Q: What is the target, and where does the binder sit on it?

A: It is a DUF4864 domain-containing protein from Qipengyuania. The site combines an exposed β-strand with a neighbouring helical surface, where hydrophobic side chains lie among charged ones. All structures and binding effects here come from computation, not measurement.

Q: The target sequence is: MTKRYIPLALAFLATPLAAHDQTKELLSEPSAGDYAAAQEAIAPVIDHLEKGDPKAAVDLISSSSKIFASKTNELNVLVSKVRTMYDIYGPVEKCVAIERDHASELRVKFAYLCQHREFLVRWDFTLDHVPERWIVSNFRFSDTY

The starting design, a 63-residue minibinder, is: MEYEFIADDNGDAKLIITRDIGNGKYEEQTIYSDEDGVTITVEIMYEDSDEPIEETTYFFPAQ

Predicted complex (target, then binder):
Amino acid sequence: MTKRYIPLALAFLATPLAAHDQTKELLSEPSAGDYAAAQEAIAPVIDHLEKGDPKAAVDLISSSSKIFASKTNELNVLVSKVRTMYDIYGPVEKCVAIERDHASELRVKFAYLCQHREFLVRWDFTLDHVPERWIVSNFRFSDTY
Amino acid sequence: MEYEFIADDNGDAKLIITRDIGNGKYEEQTIYSDEDGVTITVEIMYEDSDEPIEETTYFFPAQ
């Protein structure tokens, strides 16, 4: 899926401050506690990546959501590709959180950069707040960041 | 190479693999499995277009 639109509708016009303020409507934001809880939900995933166990990492993601749990073929491909990155770039020394963002109080995004011996791999996670917990609704990794 | 596992609005999910192939083109491979089997769609696209230059679909029935 290609997302090629850069929203040119955000062009800044030179207008008097009293005329309008395009930033007055704010999206609801997660609280600091919400961000912390969401990050806690993926912390074990990151720990497994750091310890060289991509199957355990992917299993945690898939078990947190019924949407992914039945997609065994897709999950096996993902595990295989992550293992290939360990083979090519070496073991992971650490993963560092590099971005935090939100779509609303109910959807947050985290980006991590995992430091392999020979290269860096980027991981992105989208989490949705369902009743009583945060679940992973989307995840992505790339060596072409 | 970019790998994305994405949930859709219907409570289902698919794997998307994206590869830059140069000259403003990229390859997008979508892998989707269900009870009927595995469908793989390969599209070659320009970065500034939503329509594929080439599209091929393969279906592998469940055993």

How do they fit together?

A: The binder's first strand pairs with the target's strand, with backbone hydrogen bonds from binder Tyr3, Phe5 and Ala7 to target Phe141, Phe139 and Ser137. Binder Tyr3 and Phe5 face the helices, while Glu2 and Glu4 lie against target Arg140. The binder's second and third strands add contacts around target Lys71, Glu74 and Leu78. This design begins as the incumbent, the best so far, on which edits are made.

Q: What does Ala13→Asp/Glu47→Asp do?

A: Predicted affinity decreases, and no reliable complex emerges. Binder Ala13, in the second strand, rests against target Phe68 and Lys71, whereas loop residue 47 has no lasting target contact. A carboxylate may be hard to accommodate beside that aromatic ring, though the two edits are not separated.

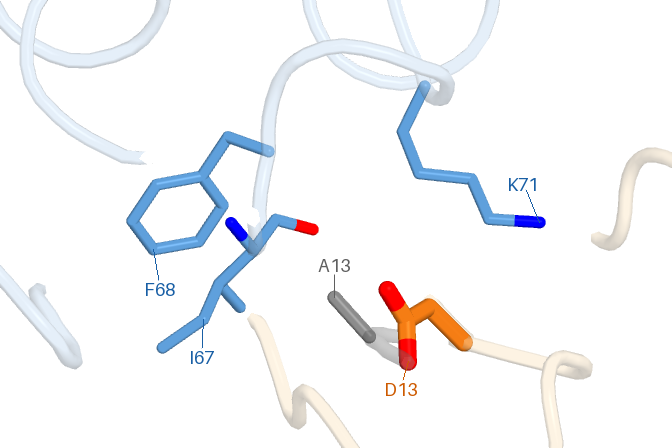
Ala13→Asp, with the old side chain gray, the new one orange, and target Ile67, Phe68 and Lys71 blue. Throughout, dashed lines are the polar contacts of just the one model drawn; some don't hold up in repeat predictions, and the text doesn't count them.

Q: How about Met1→Gly/Leu15→Ser/Tyr32→Asn?

A: This design decreases predicted affinity and leaves the binding mode uncertain. Binder Leu15, in the second strand, covers target Glu74, Val77 and Leu78, and a polar serine may suit that largely greasy patch poorly. Binder Met1 bonds through its backbone and Tyr32 only grazes the target, but either edit could contribute.

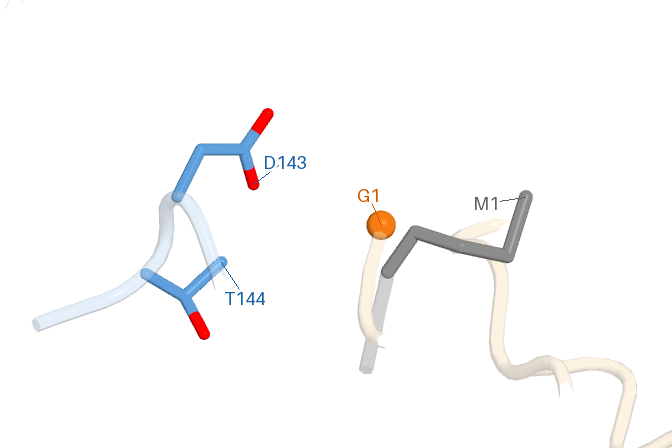
Met1→Gly beside target Asp143 and Thr144.

Q: And Met1→Gly alone?

A: Predicted affinity is essentially unchanged, so the starting design remains the incumbent. Glycine keeps the backbone hydrogen bond to target Asp143, though not the one to Ser142. The methionine side chain seems dispensable, which points to binder position 15 or 32 for the previous loss.

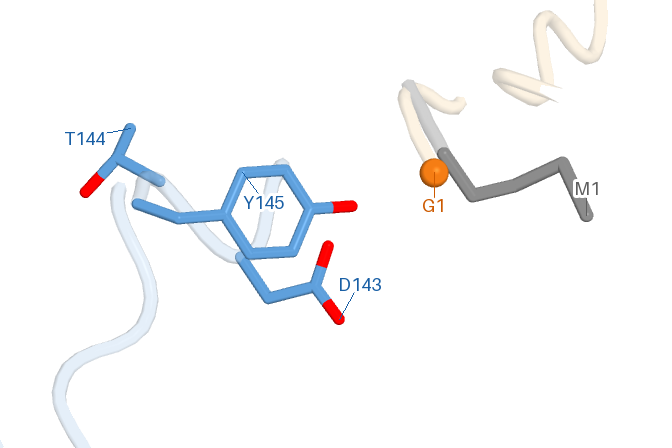
Met1→Gly with target Asp143, Thr144 and Tyr145.

Q: What happens with Met1→Gly/Phe5→Met/Lys14→Val?

A: Predicted affinity increases, making this the incumbent. Binder Met5 takes over the ring's place among target Phe68, Leu75, Leu78 and Phe139, where a flexible hydrophobic chain may fit more easily. Binder Gly1 adds a backbone-to-backbone bond with target Asp143, while position 14 has no stable contact before or after. None of the three can be credited alone.

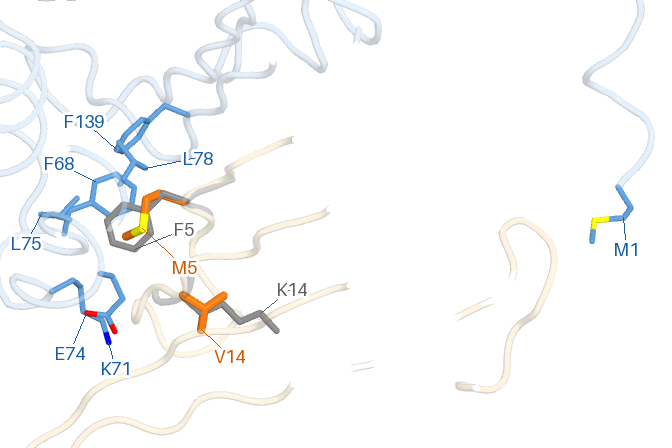
Phe5→Met and Lys14→Val, with target residues including Phe68, Leu75, Leu78 and Phe139.

Q: How does Met5→Glu/Asp12→Tyr/Leu15→Arg fare?

A: There is a large decrease in predicted affinity, with no dependable structure of the complex. Two hydrophobic contact residues become charged, and binder Asp12 can no longer form its salt bridge to target Lys71. Any of these could be costly, since burying a charge means stripping away its water.

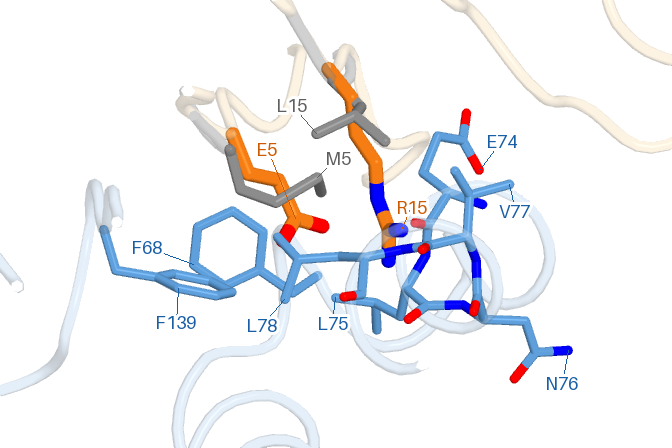
Met5→Glu and Leu15→Arg laid onto the earlier design's pose, near target Phe68, Glu74, Val77 and Leu78.

Q: What about Ala13→Gly/Leu15→Ala?

A: The pair increases predicted affinity and is carried forward. Binder Gly13 gives up its packing but keeps the backbone bond to target Lys71, and Ala15 loses target Val77 while still touching Glu74 and Leu78. Elsewhere, binder Met5 gains contact with target Lys71, and binder Ile31 with target Glu74. Smaller side chains may let the sheet settle closer to the helices.

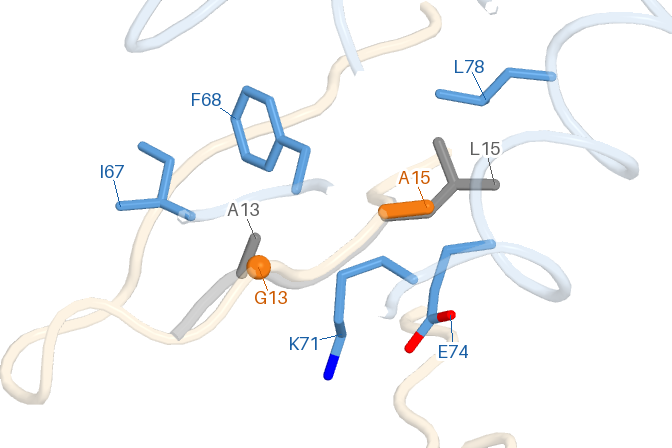
Ala13→Gly/Leu15→Ala, with the old binder laid onto the new pose, near target Phe68, Lys71, Glu74 and Leu78.

Q: What comes of Glu28→Arg/Glu43→Asp?

A: Predicted affinity increases, and both edits join the incumbent. These positions, in the binder's third and fourth strands, make no persistent contact with the target in either form. The binder becomes less negative overall, but the contacts do not explain the gain.

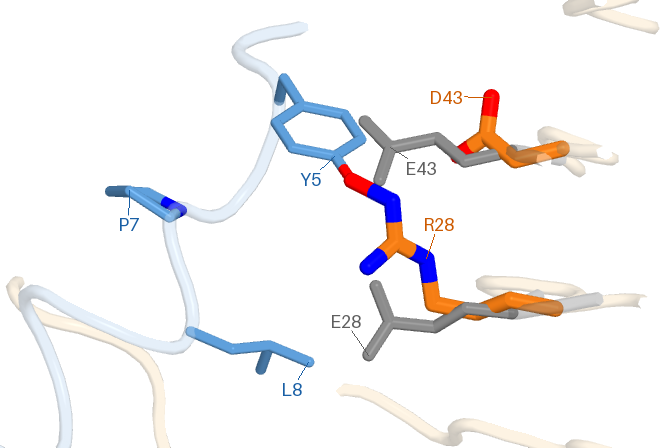
Glu28→Arg/Glu43→Asp, with target Tyr5, Pro7 and Leu8.

Q: And Glu2→Ile?

A: This single edit increases predicted affinity and is kept. Binder Glu2 forms a salt bridge with target Arg140 and touches Ser142; isoleucine instead packs against Arg140, plausibly along the nonpolar part of its side chain. Binder Ile17 also gains contact with target Lys81, while binder Glu4 loses its hydrogen bond to target Asn138. An opposite charge is not always the preferred neighbour for a charged residue.

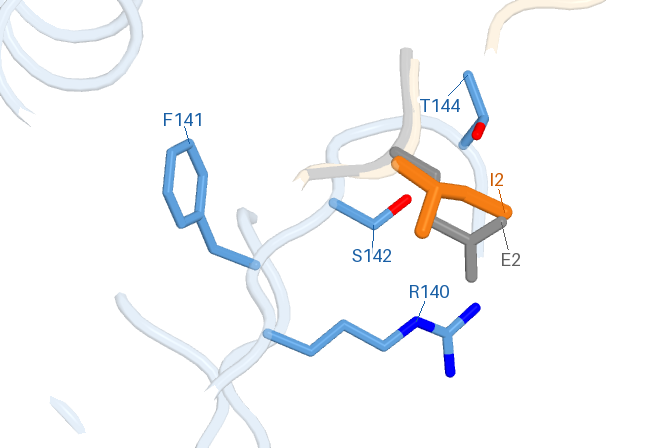
Glu2→Ile beside target Arg140, Phe141, Ser142 and Thr144.

Q: What does Gly1→Met/Glu54→Arg/Phe60→Tyr do?

A: Predicted affinity decreases sharply, so the incumbent stands. Binder Met1 still hydrogen-bonds to target Ser142 and Asp143 and adds Thr144, but the backbone-to-backbone bond with Asp143 goes, and binder Ile17 leaves target Lys81. The two fifth-strand positions have no regular target contact. Since methionine and glycine are about equal in the starting design, the contacts do not readily explain so large a loss.

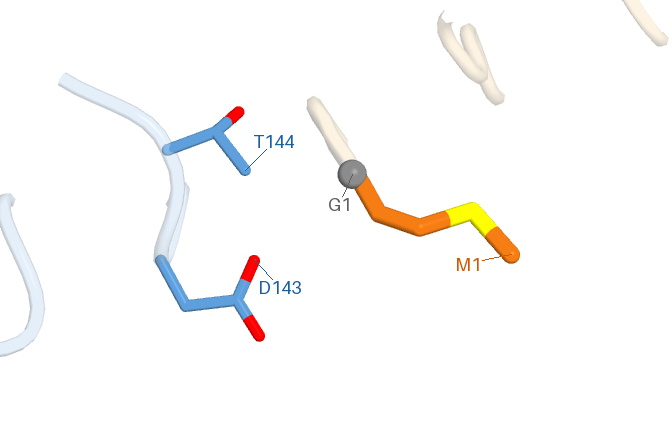
Gly1→Met next to target Asp143 and Thr144.

Q: How about Glu4→Ala/Ala7→Thr/Gly11→Tyr?

A: A large decrease in predicted affinity follows, and the binder cannot be placed with confidence. In the incumbent, binder Glu4 forms a salt bridge with target Arg140, which alanine cannot do. Binder Ala7 and Gly11 only brush target Ile67, and larger residues there might crowd the interface or strain the binder's own fold.

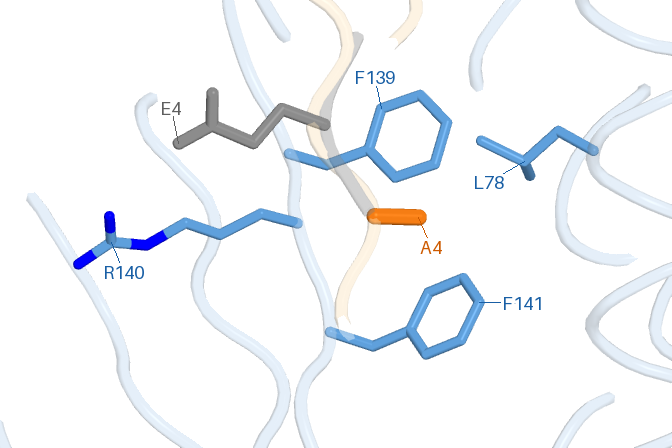
Glu4→Ala with target Leu78, Phe139, Arg140 and Phe141.

Q: What is the result of Gly1→Glu/Ile2→Val/Ala15→Ser?

A: Predicted affinity decreases steeply, although the edited positions keep their contacts. Binder Glu1 retains the backbone bonds, Val2 still meets target Arg140, and Ser15 still meets target Glu74 and Leu78. Among the shifts elsewhere, binder Ile17 loses target Lys81. A hydroxyl against the target's leucine may be unfavorable, but no clear cause shows.

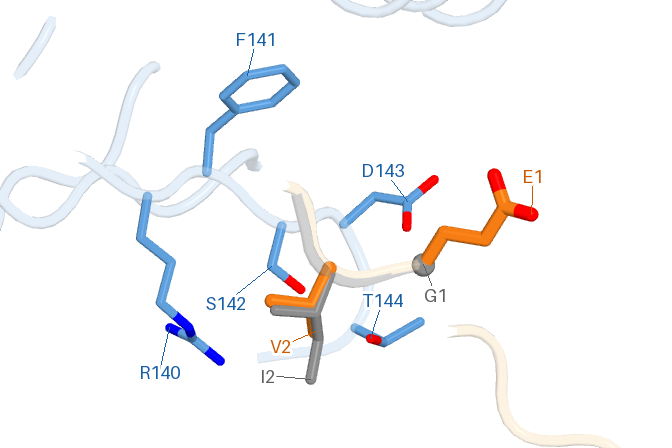
Gly1→Glu and Ile2→Val along target Arg140 through Thr144.

Q: And Ile2→His?

A: On its own, it greatly decreases predicted affinity, and no convincing bound arrangement remains. Binder Ile2 lies against target Arg140, and a flat, more polar imidazole probably cannot reproduce that aliphatic packing.

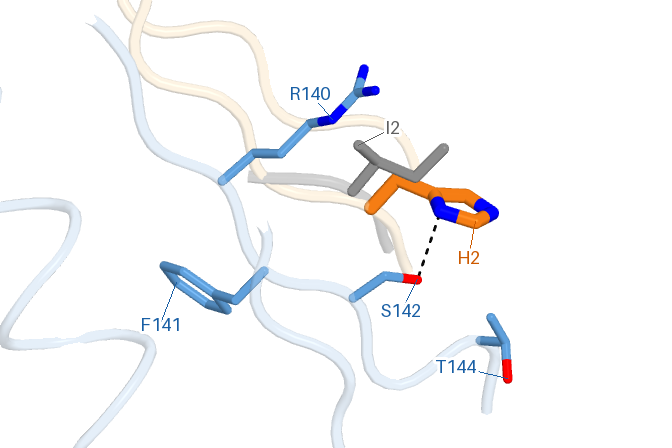
Ile2→His near target Arg140, Phe141, Ser142 and Thr144.

Q: What happens with Met5→Val/Gly13→Asp/Ala15→Arg?

A: Predicted affinity decreases markedly, with no trustworthy model of the new contacts. Valine probably lacks the reach of binder Met5 into the pocket around target Leu75. The other edits put bulk and charge where the incumbent has tiny residues against target Lys71, Glu74 and Leu78. Binder Asp13 and Arg15 each appear in earlier losing designs, though never alone.

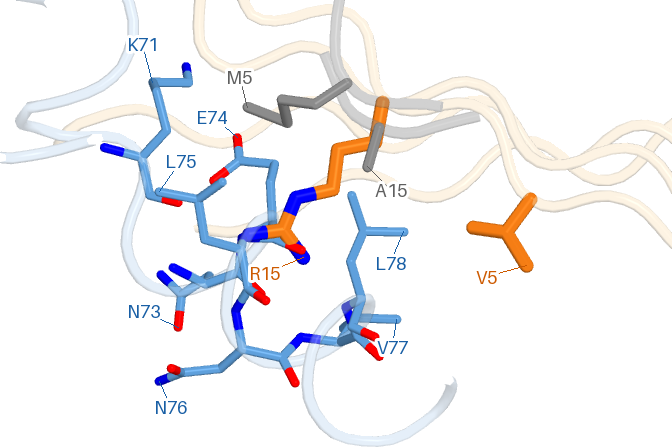
Met5→Val and Ala15→Arg laid onto the earlier design's pose, near target Lys71, Glu74, Leu75 and Leu78.

Q: How does Tyr3→Thr/Ile6→Phe compare?

A: It brings a large decrease in predicted affinity. Binder Thr3 keeps the backbone pairing with target Phe141 and touches Leu78, but no longer reaches Lys81 or Met85. Binder Phe6 picks up packing on target Asn138, while binder Ala15 loses target Leu78. The likeliest cost is the missing ring, which spans the target's strand and helix.

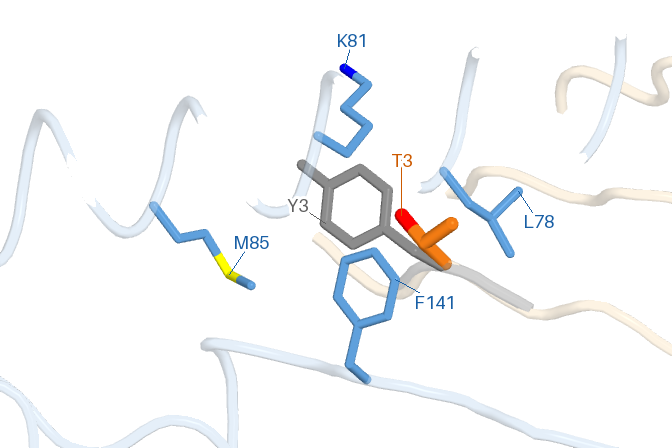
Tyr3→Thr among target Leu78, Lys81, Met85 and Phe141.

Q: What about Gly1→Met/Ile2→Glu/Phe60→Tyr?

A: Predicted affinity decreases substantially, even though binder Glu2 regains its salt bridge to target Arg140. Binder Met1 now lies on target Lys81 and Phe141, and binder Tyr3 shifts from Lys81 and Met85 toward target Glu74, Val77 and Leu78. Binder Met5 loses target Leu75, and position 60 stays out of steady contact. Methionine may be displacing the tyrosine, adding to the cost of losing isoleucine.

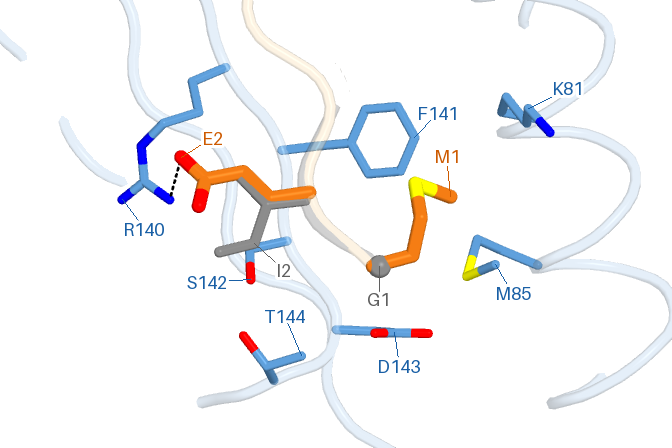
Gly1→Met and Ile2→Glu, with the old binder laid onto the new pose, near target Lys81, Met85, Arg140 and Phe141.

Q: And Gly11→Trp/Ala15→Leu?

A: The design shows a steep decrease in predicted affinity. Binder Leu15 recovers target Val77, but binder Met5, Ile17 and Ile31 lose target Lys71, Lys81 and Glu74, respectively. This fits the idea that leucine props the sheet away from the helices. Binder Trp11 merely skims the target, yet may share the blame.

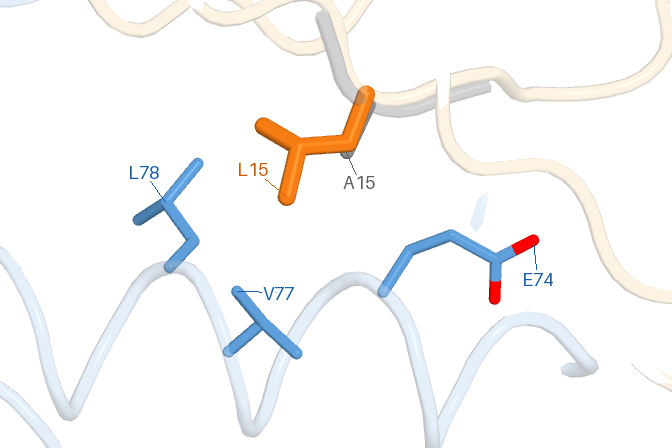
Ala15→Leu against target Glu74, Val77 and Leu78.

Q: What does Ile17→Asp/Tyr32→His do?

A: Predicted affinity decreases heavily. Binder Ile17, in the second strand, packs against target Leu78 and Lys81, and aspartate trades both contacts for a salt bridge to that lysine. Binder position 32 stays marginal either way. The charge pair apparently fails to repay the lost hydrophobic packing, though the edits are not isolated.

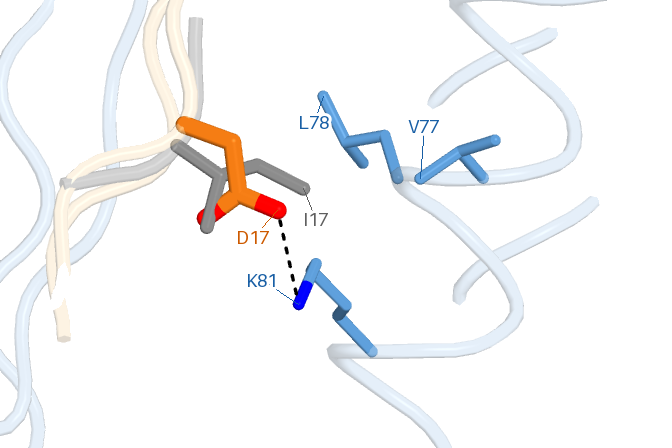
Ile17→Asp beside target Val77, Leu78 and Lys81.

Q: How does Tyr3→Phe/Met5→Gln/Ser33→Thr fare?

A: It strongly decreases predicted affinity, and the binder's placement becomes unclear. Glutamine is about methionine's size but would bring an amide into a mostly hydrophobic pocket. Binder Tyr3 also loses its hydroxyl, and a branched residue at 33 could disturb the serine's hydrogen bonds to target Lys71 and Glu74. Their shares cannot be told apart.

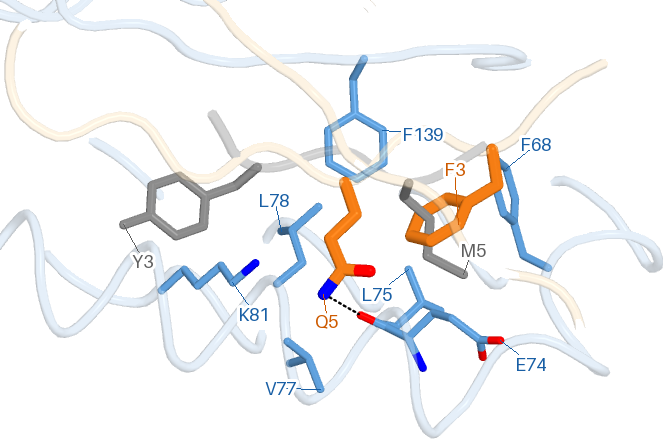
Met5→Gln and Tyr3→Phe, with target Phe68, Leu75, Leu78, Lys81 and Phe139.

Q: Which design is best overall?

A: It is the incumbent established by Glu2→Ile, carrying Met1→Gly/Glu2→Ile/Phe5→Met/Ala13→Gly/Lys14→Val/Leu15→Ala/Glu28→Arg/Glu43→Asp. Its predicted affinity is far above the starting design's, and its interface is modelled with confidence.

Its sequence is: GIYEMIADDNGDGVAIITRDIGNGKYERQTIYSDEDGVTITVDIMYEDSDEPIEETTYFFPAQ

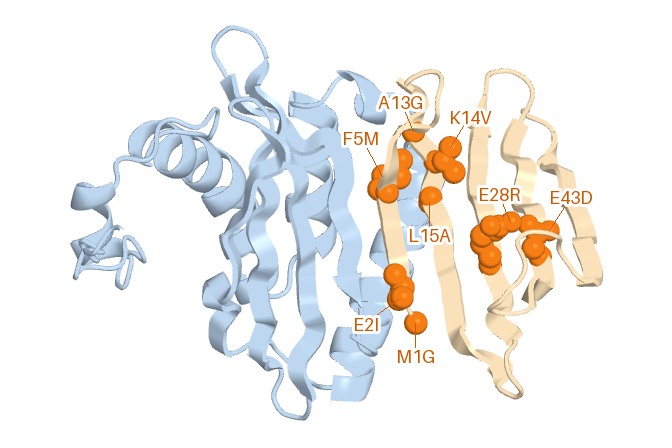
The whole final complex, with the target pale blue, the binder pale orange, and side chains that differ from the start as orange spheres.

Q: What does this target want from a binder?

A: The predictions favor a first strand that pairs with the backbone of target Phe139, Phe141 and Asp143. On one face, binder Tyr3 reaches target Lys81 and Met85, and a sizeable hydrophobic residue such as Met5 fills the pocket between helices and strand. On the other, binder Ile2 packs against target Arg140 while Glu4 supplies the salt bridge. The isoleucine preference is the best supported, because single edits isolate it.

Against the helices, the predictions favor small residues at binder positions 13 and 15 and a hydrophobic one at 17, with binder Asp12 and Ser33 providing polar links to target Lys71 and Glu74. Mostly on the evidence of combined edits, they disfavor polar or charged side chains at binder positions 5, 15 and 17, added bulk at 11, 13 and 15, and loss of the ring at 3. They also argue against trading hydrophobic packing for a salt bridge at binder position 2 or 17.